# Designing an antibody against a Methylobacterium TonB domain

The target is a TonB C-terminal domain-containing protein from Methylobacterium. Its site centres on an alanine-rich helix, flanked by loops and several arginines.

Target sequence: MGRLLGGIERARWGAALLLAIGLTSAAQAEPASTLRDMWGALGTCTGRIRVPQEASGSEVTVLFTMRRDGSLQGRPRITHSRLVGDEAARRDFVAAALAALAACFPLPITEGLGGAVAGRPIRYRITSGTRGA

Starting antibody Fv: VH: EVQLQESGPSLVKPSQTLSLTCSVTGDSIDWGVYSWIRKFPGNKLEYMGYIVWDDKTLYHPSLKSRISITRDTSKNQYYLQLNSVTTEDTATYYCARNDRQYWGQGTSVTVSS VL: DIVLTQSPATLSVTPGDSVSLSCRASQSVGGMLHWYQQKSHESPRLLIKYASFRASGIPSRFSGSGSGTDFTLSINSVETEDFGMYFCQQKGYLPFTFGGGTKLEIK

This is the structural model for those sequences.
Amino acid sequence: MGRLLGGIERARWGAALLLAIGLTSAAQAEPASTLRDMWGALGTCTGRIRVPQEASGSEVTVLFTMRRDGSLQGRPRITHSRLVGDEAARRDFVAAALAALAACFPLPITEGLGGAVAGRPIRYRITSGTRGA
Amino acid sequence: EVQLQESGPSLVKPSQTLSLTCSVTGDSIDWGVYSWIRKFPGNKLEYMGYIVWDDKTLYHPSLKSRISITRDTSKNQYYLQLNSVTTEDTATYYCARNDRQYWGQGTSVTVSS
Amino acid sequence: DIVLTQSPATLSVTPGDSVSLSCRASQSVGGMLHWYQQKSHESPRLLIKYASFRASGIPSRFSGSGSGTDFTLSINSVETEDFGMYFCQQKGYLPFTFGGGTKLEIK
């Protein structure tokens, strides 16, 4: 409950919002300039980890910090997990979740947002989802 | 600038183990995602697997019984080992970092008697 | 495994033409689709990530669109350096899979 001042925490946000723009322009997506943009970018980049239905329901919360330029500062750490499935499924989900997060960085952010978030702990939850259900 | 370079044998006999090295320069491999991808004759690409920090790995299910990806952070290298190769493993092998933002030049491996 | 079907297999064009390359997934991958270019004797080069975001250093004549199962790479006014192979790759489901490629060649 009391982590809002010392860190930034957000549930994963789905990528569909960015894809629904339907623009005819060839413009590349802009760097994130607000916390809302940042959560959207992380949601687009990480997505849900797609697993068989019997392994669905897994989640990890990862703690990380960023530099002003949007790169990761240090190694992300798992601070909470709820893992479903046999040992292989649990291991595969964790590896996939960490890989999905790492692939987001450097996160495209403006200098203004970078200044606001640099060095601050961020908690981000990554979940499994079912295939195409 | 991050650069990746594959090295290893260009010819391996069937039933032997293929061992490849990816040497990384321009940044430490202490953390990140490090992948192996191969391209078969006919331009078919296959994602073989990856290793993340803390040495967790994820492998293509069809390769799981014979693939190993490891790393040595003191040498800034990571490795592919593929056991019991057949002629179907003939391919160009690429190493890649951070979900394929940085690719090596590739190394051609032929499996033949 | 998710099958990505790219069409056409070969696309012959004159420099200056605008083209669209198709990638269709056997089931929804949301926005988790990447596009790569590979020229002869070179390593693959990431063009578009997450269906619509150009990778760093990629010219604005390249753009991507689509979600779910149907994805398009568009090249507005093809240049001579654009000829080569184009692959889509999905990251929504393990194992990650690639399409069979589209060869863009000079007419």

Numbering runs sequentially along each chain. Every structure and binding effect here comes from computational prediction, with nothing measured.

## Heavy-chain Y50R

Problem: Can arginine replace this CDR-H2 tyrosine?

Solution: The design is predicted to bind far worse than the start. Tyr50 lies against target Ala95 and Ala99 and hydrogen-bonds to the backbone of Ala95 and Ala96. The variant has no reliable pose, but a charge plausibly suits this nonpolar patch poorly.

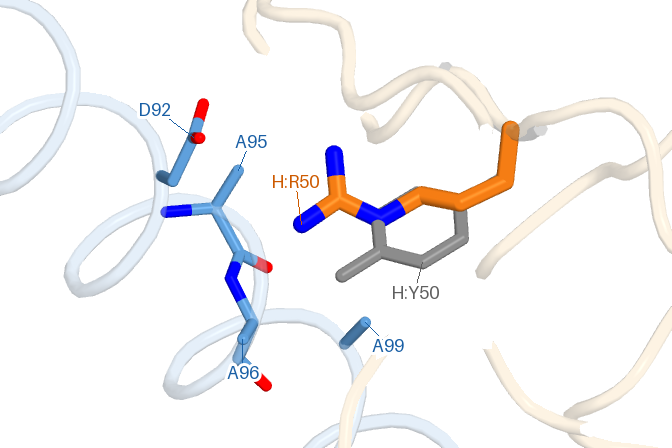
Heavy-chain Y50R is overlaid on the earlier pose near target Ala95, Ala96 and Ala99, with the old side chain gray, the new orange and target residues blue. The close-ups each come from a single predicted structure, whose polar contacts are dashed; the description keeps to bonds found in a majority of the models.

## Light-chain G92D

Problem: What does an acid do in CDR-L3?

Solution: It is predicted to be helpful, and this design becomes the current lead. Glycine only grazes target Arg50, whereas aspartate rests against it and forms a salt bridge, the likely source of the gain.

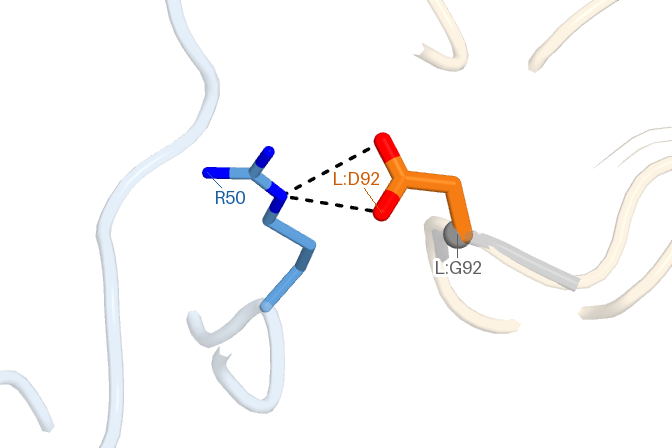
Light-chain G92D is shown with target Arg50.

## Heavy-chain W53Y + L58Q + light-chain Y93V

Problem: How do these CDR-H2 and CDR-L3 mutations fare together?

Solution: Predicted binding is far weaker. In the current lead, heavy-chain Trp53 covers target Arg75, Pro76, Leu98 and Ala102, and Leu58 meets Asp92 and Ala96. Light-chain Tyr93 touches target Arg50, Val51 and Arg131. The variant's placement is too uncertain to show which replacement matters.

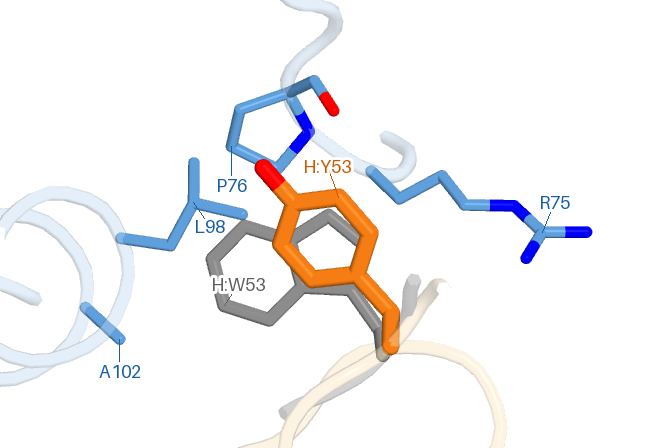
Heavy-chain W53Y is overlaid on the earlier pose beside target Arg75, Pro76, Leu98 and Ala102.

## Heavy-chain K56L

Problem: What if this CDR-H2 lysine becomes leucine?

Solution: The design is predicted to bind more tightly and becomes the current lead. Leucine keeps lysine's contacts with target Val94 and Ala95 and adds Arg91. An uncharged side chain probably fits better against nonpolar residues and beside an arginine.

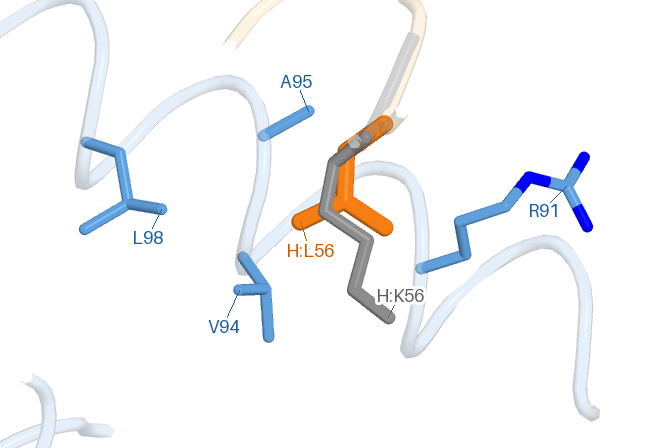
Heavy-chain K56L is shown with target Arg91, Val94, Ala95 and Leu98.

## Heavy-chain W53F

Problem: Can a smaller aromatic serve here in CDR-H2?

Solution: The mutation is predicted to be harmful. Phenylalanine still meets target Arg75, Pro76 and Leu98, but loses Ala102 and the hydrogen bond to Pro76's backbone. Heavy-chain Arg71 also comes near target Arg75. Reduced coverage and charge repulsion may both contribute.

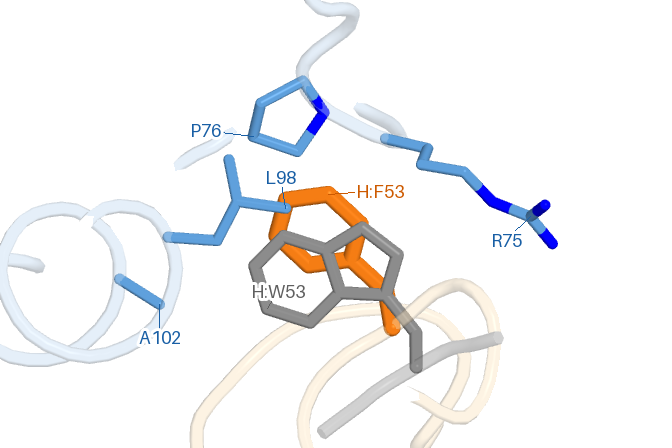
Heavy-chain W53F is shown with target Arg75, Pro76, Leu98 and Ala102.

## Light-chain Y93R

Problem: How does arginine fare in CDR-L3?

Solution: It is predicted to be harmless, without displacing the current lead. Like tyrosine, it lies against target Arg50, though now two positive charges are close. Neighbouring light-chain Asp92 may offset the repulsion.

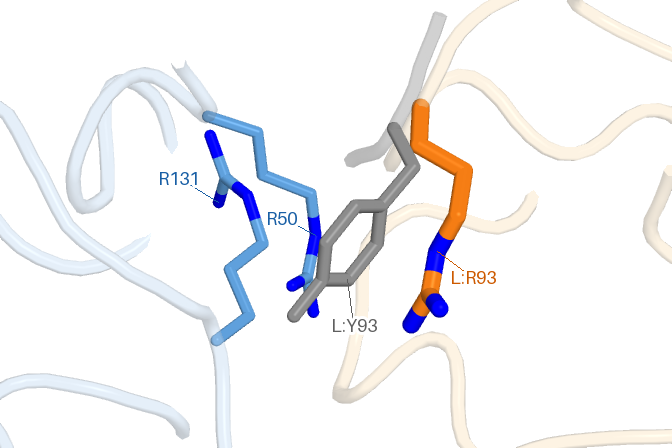
Light-chain Y93R is shown with target Arg50 and Arg131.

## Heavy-chain W31H + L58I + R100F

Problem: What follows from one mutation in each heavy-chain CDR?

Solution: Predicted binding is about the same, so the current lead stays. Of Trp31's target partners, Leu72, Gly74 and Arg75, histidine keeps only Gly74. Ile58 retains target Asp92 and adds Ala95, while heavy-chain Lys64 loses its salt bridge to Asp92. Position 100 makes no lasting contact either way. Gains and losses may cancel.

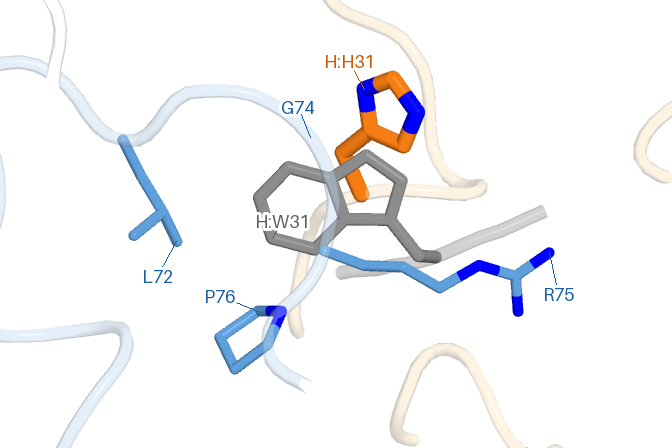
Heavy-chain W31H is shown with target Leu72, Gly74, Arg75 and Pro76.

## Heavy-chain L58V + light-chain F53Y + R54S

Problem: What happens when CDR-H2 and CDR-L2 change together?

Solution: This design is predicted to bind worse. The shorter Val58 only brushes target Asp92 and Ala95. Light-chain Tyr53 keeps target Ala29 but loses Pro108, and Ser54 lacks arginine's hydrogen bond to Gln28. The pose moves, and heavy-chain Val52 leaves target Leu98, so the cost cannot be assigned to one mutation.

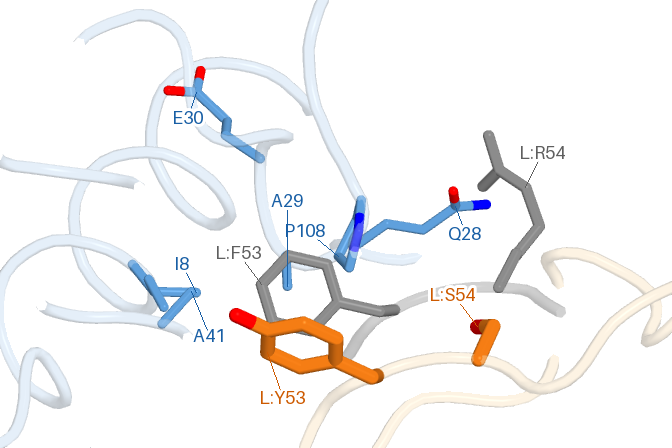
Light-chain F53Y + R54S is shown with target Gln28, Ala29, Glu30 and Pro108.

## Heavy-chain G32N

Problem: Does a side chain matter at this CDR-H1 position?

Solution: The mutation is predicted to be harmless, and the current lead remains. Neither residue holds a steady target contact, which probably explains the tolerance, although heavy-chain Trp31 loses touch with target Leu72.

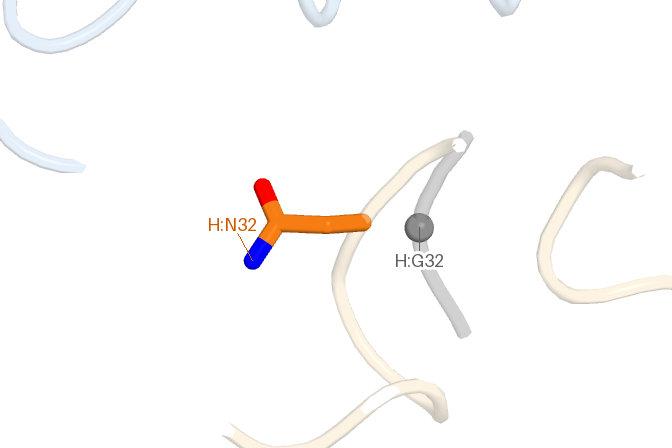
Heavy-chain G32N is shown, with no target residue close enough to draw.

## Heavy-chain V33K + light-chain S52G + R54Y

Problem: How does this CDR-H1 and CDR-L2 combination fare?

Solution: Weaker binding is predicted. Lys33 touches target Ala99 as valine does, but brings charge to a nonpolar spot. Both light-chain positions lose their hydrogen bonds to target Gln28, with Tyr54 resting on Ala29 instead. Heavy-chain Arg71 again nears target Arg75. Any of these could contribute.

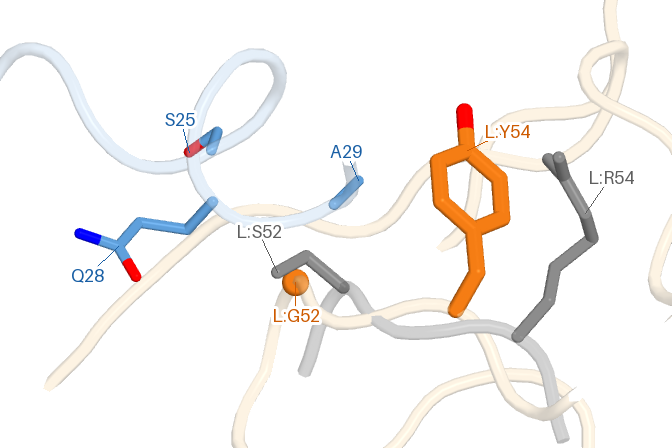
Light-chain R54Y + S52G is shown with target Ser25, Gln28 and Ala29.

## Heavy-chain W53F + D99T + light-chain M32N

Problem: What does W53F do alongside CDR-H3 and CDR-L1 mutations?

Solution: The design is predicted to bind far more weakly. Heavy-chain Phe53 keeps only target Pro76 and Leu98, and Thr99 skims Ala102 and Ala103. Light-chain Asn32 loses methionine's contact with target Cys45. As the pose shifts, CDR-L2 gives up contacts with target Cys45, Ala29 and Gln28. W53F is unfavorable alone, and its companions appear to add to the cost.

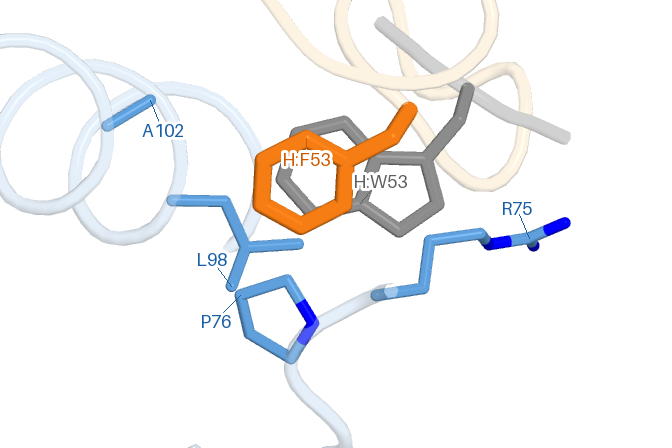
Heavy-chain W53F is shown with target Arg75, Pro76, Leu98 and Ala102.

## Heavy-chain Y50S

Problem: Can serine supply what tyrosine offers in CDR-H2?

Solution: The swap is predicted to be harmful. Serine loses the packing on target Ala95 and Ala99 and the hydrogen bond to Ala95's backbone. Light-chain Arg54 also loses its bond to target Gln28. Together with Y50R, this suggests the position needs both a ring and a hydroxyl that reaches the helix.

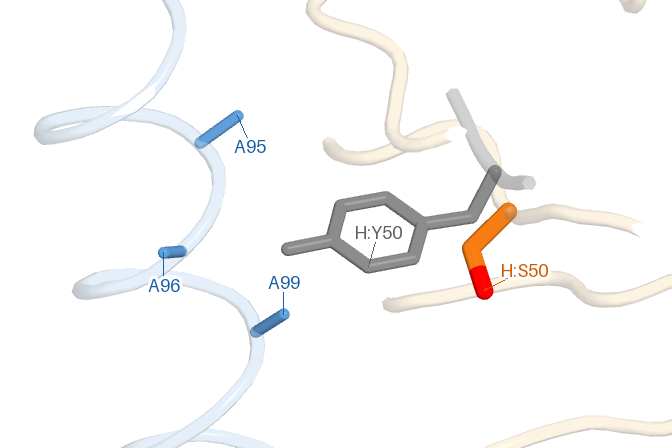
Heavy-chain Y50S is shown with target Ala95, Ala96 and Ala99.

## Heavy-chain R100Y + light-chain K49F + Y50M

Problem: What comes of changing CDR-H3, the light-chain framework and CDR-L2?

Solution: Far worse binding is predicted. Light-chain Lys49 and Tyr50 hydrogen-bond to the backbone of target Pro106 and Ala103, respectively. Their replacements offer only packing, Phe49 on Pro106 and Pro108, and Met50 on Cys45, Cys104 and Pro108. Heavy-chain position 100 remains without steady contact. The lost bonds may matter, though the pose also changes.

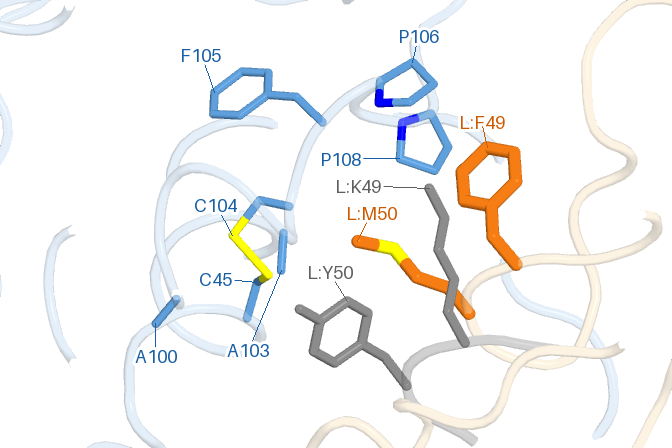
Light-chain Y50M + K49F is shown with target Cys45, Ala103, Cys104, Pro106 and Pro108.

## Heavy-chain W31S + G32N + light-chain M32K

Problem: What happens when CDR-H1 and CDR-L1 change together?

Solution: The design is predicted to bind better and becomes the current lead. Light-chain Lys32 exchanges methionine's packing on target Cys45 for a hydrogen bond to Thr46's backbone. Heavy-chain Ser31 gives up tryptophan's contacts with target Leu72, Gly74 and Arg75, Asn32 makes no steady contact, and Trp53 loses its bond to target Pro76. G32N alone changes little, but the other two mutations cannot be separated.

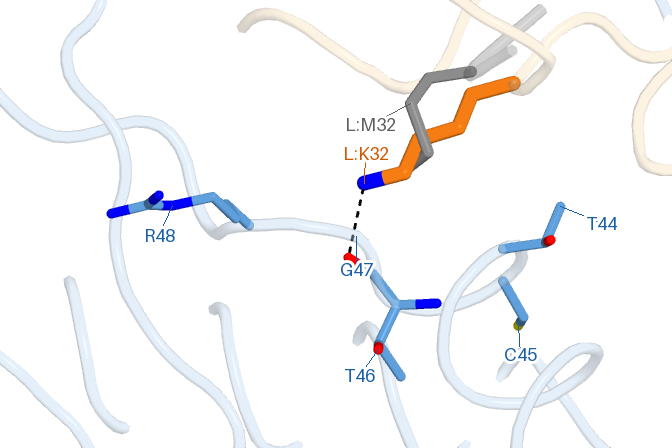
Light-chain M32K is shown with target Thr44, Cys45, Thr46, Gly47 and Arg48.

## What the predictions favor

The best design carries heavy-chain W31S + G32N + K56L and light-chain M32K + G92D. It is predicted to bind far better than the start, with a confidently modelled interface.

Final sequence: VH: EVQLQESGPSLVKPSQTLSLTCSVTGDSIDSNVYSWIRKFPGNKLEYMGYIVWDDLTLYHPSLKSRISITRDTSKNQYYLQLNSVTTEDTATYYCARNDRQYWGQGTSVTVSS VL: DIVLTQSPATLSVTPGDSVSLSCRASQSVGGKLHWYQQKSHESPRLLIKYASFRASGIPSRFSGSGSGTDFTLSINSVETEDFGMYFCQQKDYLPFTFGGGTKLEIK

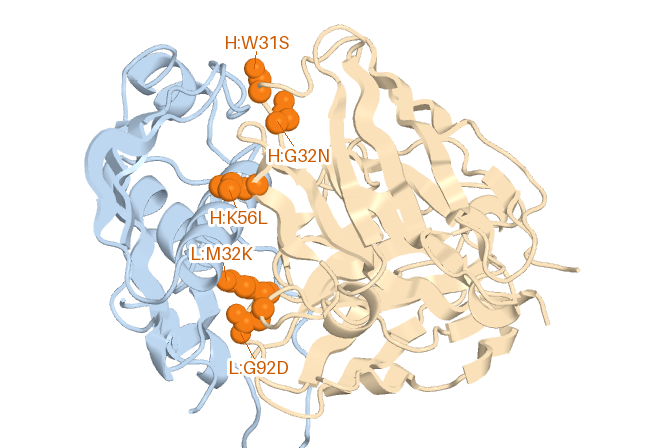
The final complex shows the target in pale blue and the binder in pale orange, with side chains that differ from the start as orange spheres.

The predictions favor aromatic and nonpolar cover for the target helix: heavy-chain Tyr50 on Ala95 and Ala99, Trp53 across Leu98 and Ala102, and Leu56 beside Val94. Acids suit the flanking arginines. Light-chain Asp92 pairs with target Arg50, and heavy-chain Asp30 and Asp54, though never varied, pair with target Arg75.

With less certainty, the predictions favor hydrogen-bonding residues along the target's edges: light-chain Lys32 at Thr46, Lys49 at Pro106, and Ser52 and Arg54 at Gln28. Heavy-chain positions 31 and 32 and light-chain position 93 appear more permissive. The changes to avoid are shrinking heavy-chain Tyr50 or Trp53, placing positive charge against the helix's nonpolar face, and stripping hydrogen bonds from in and around CDR-L2.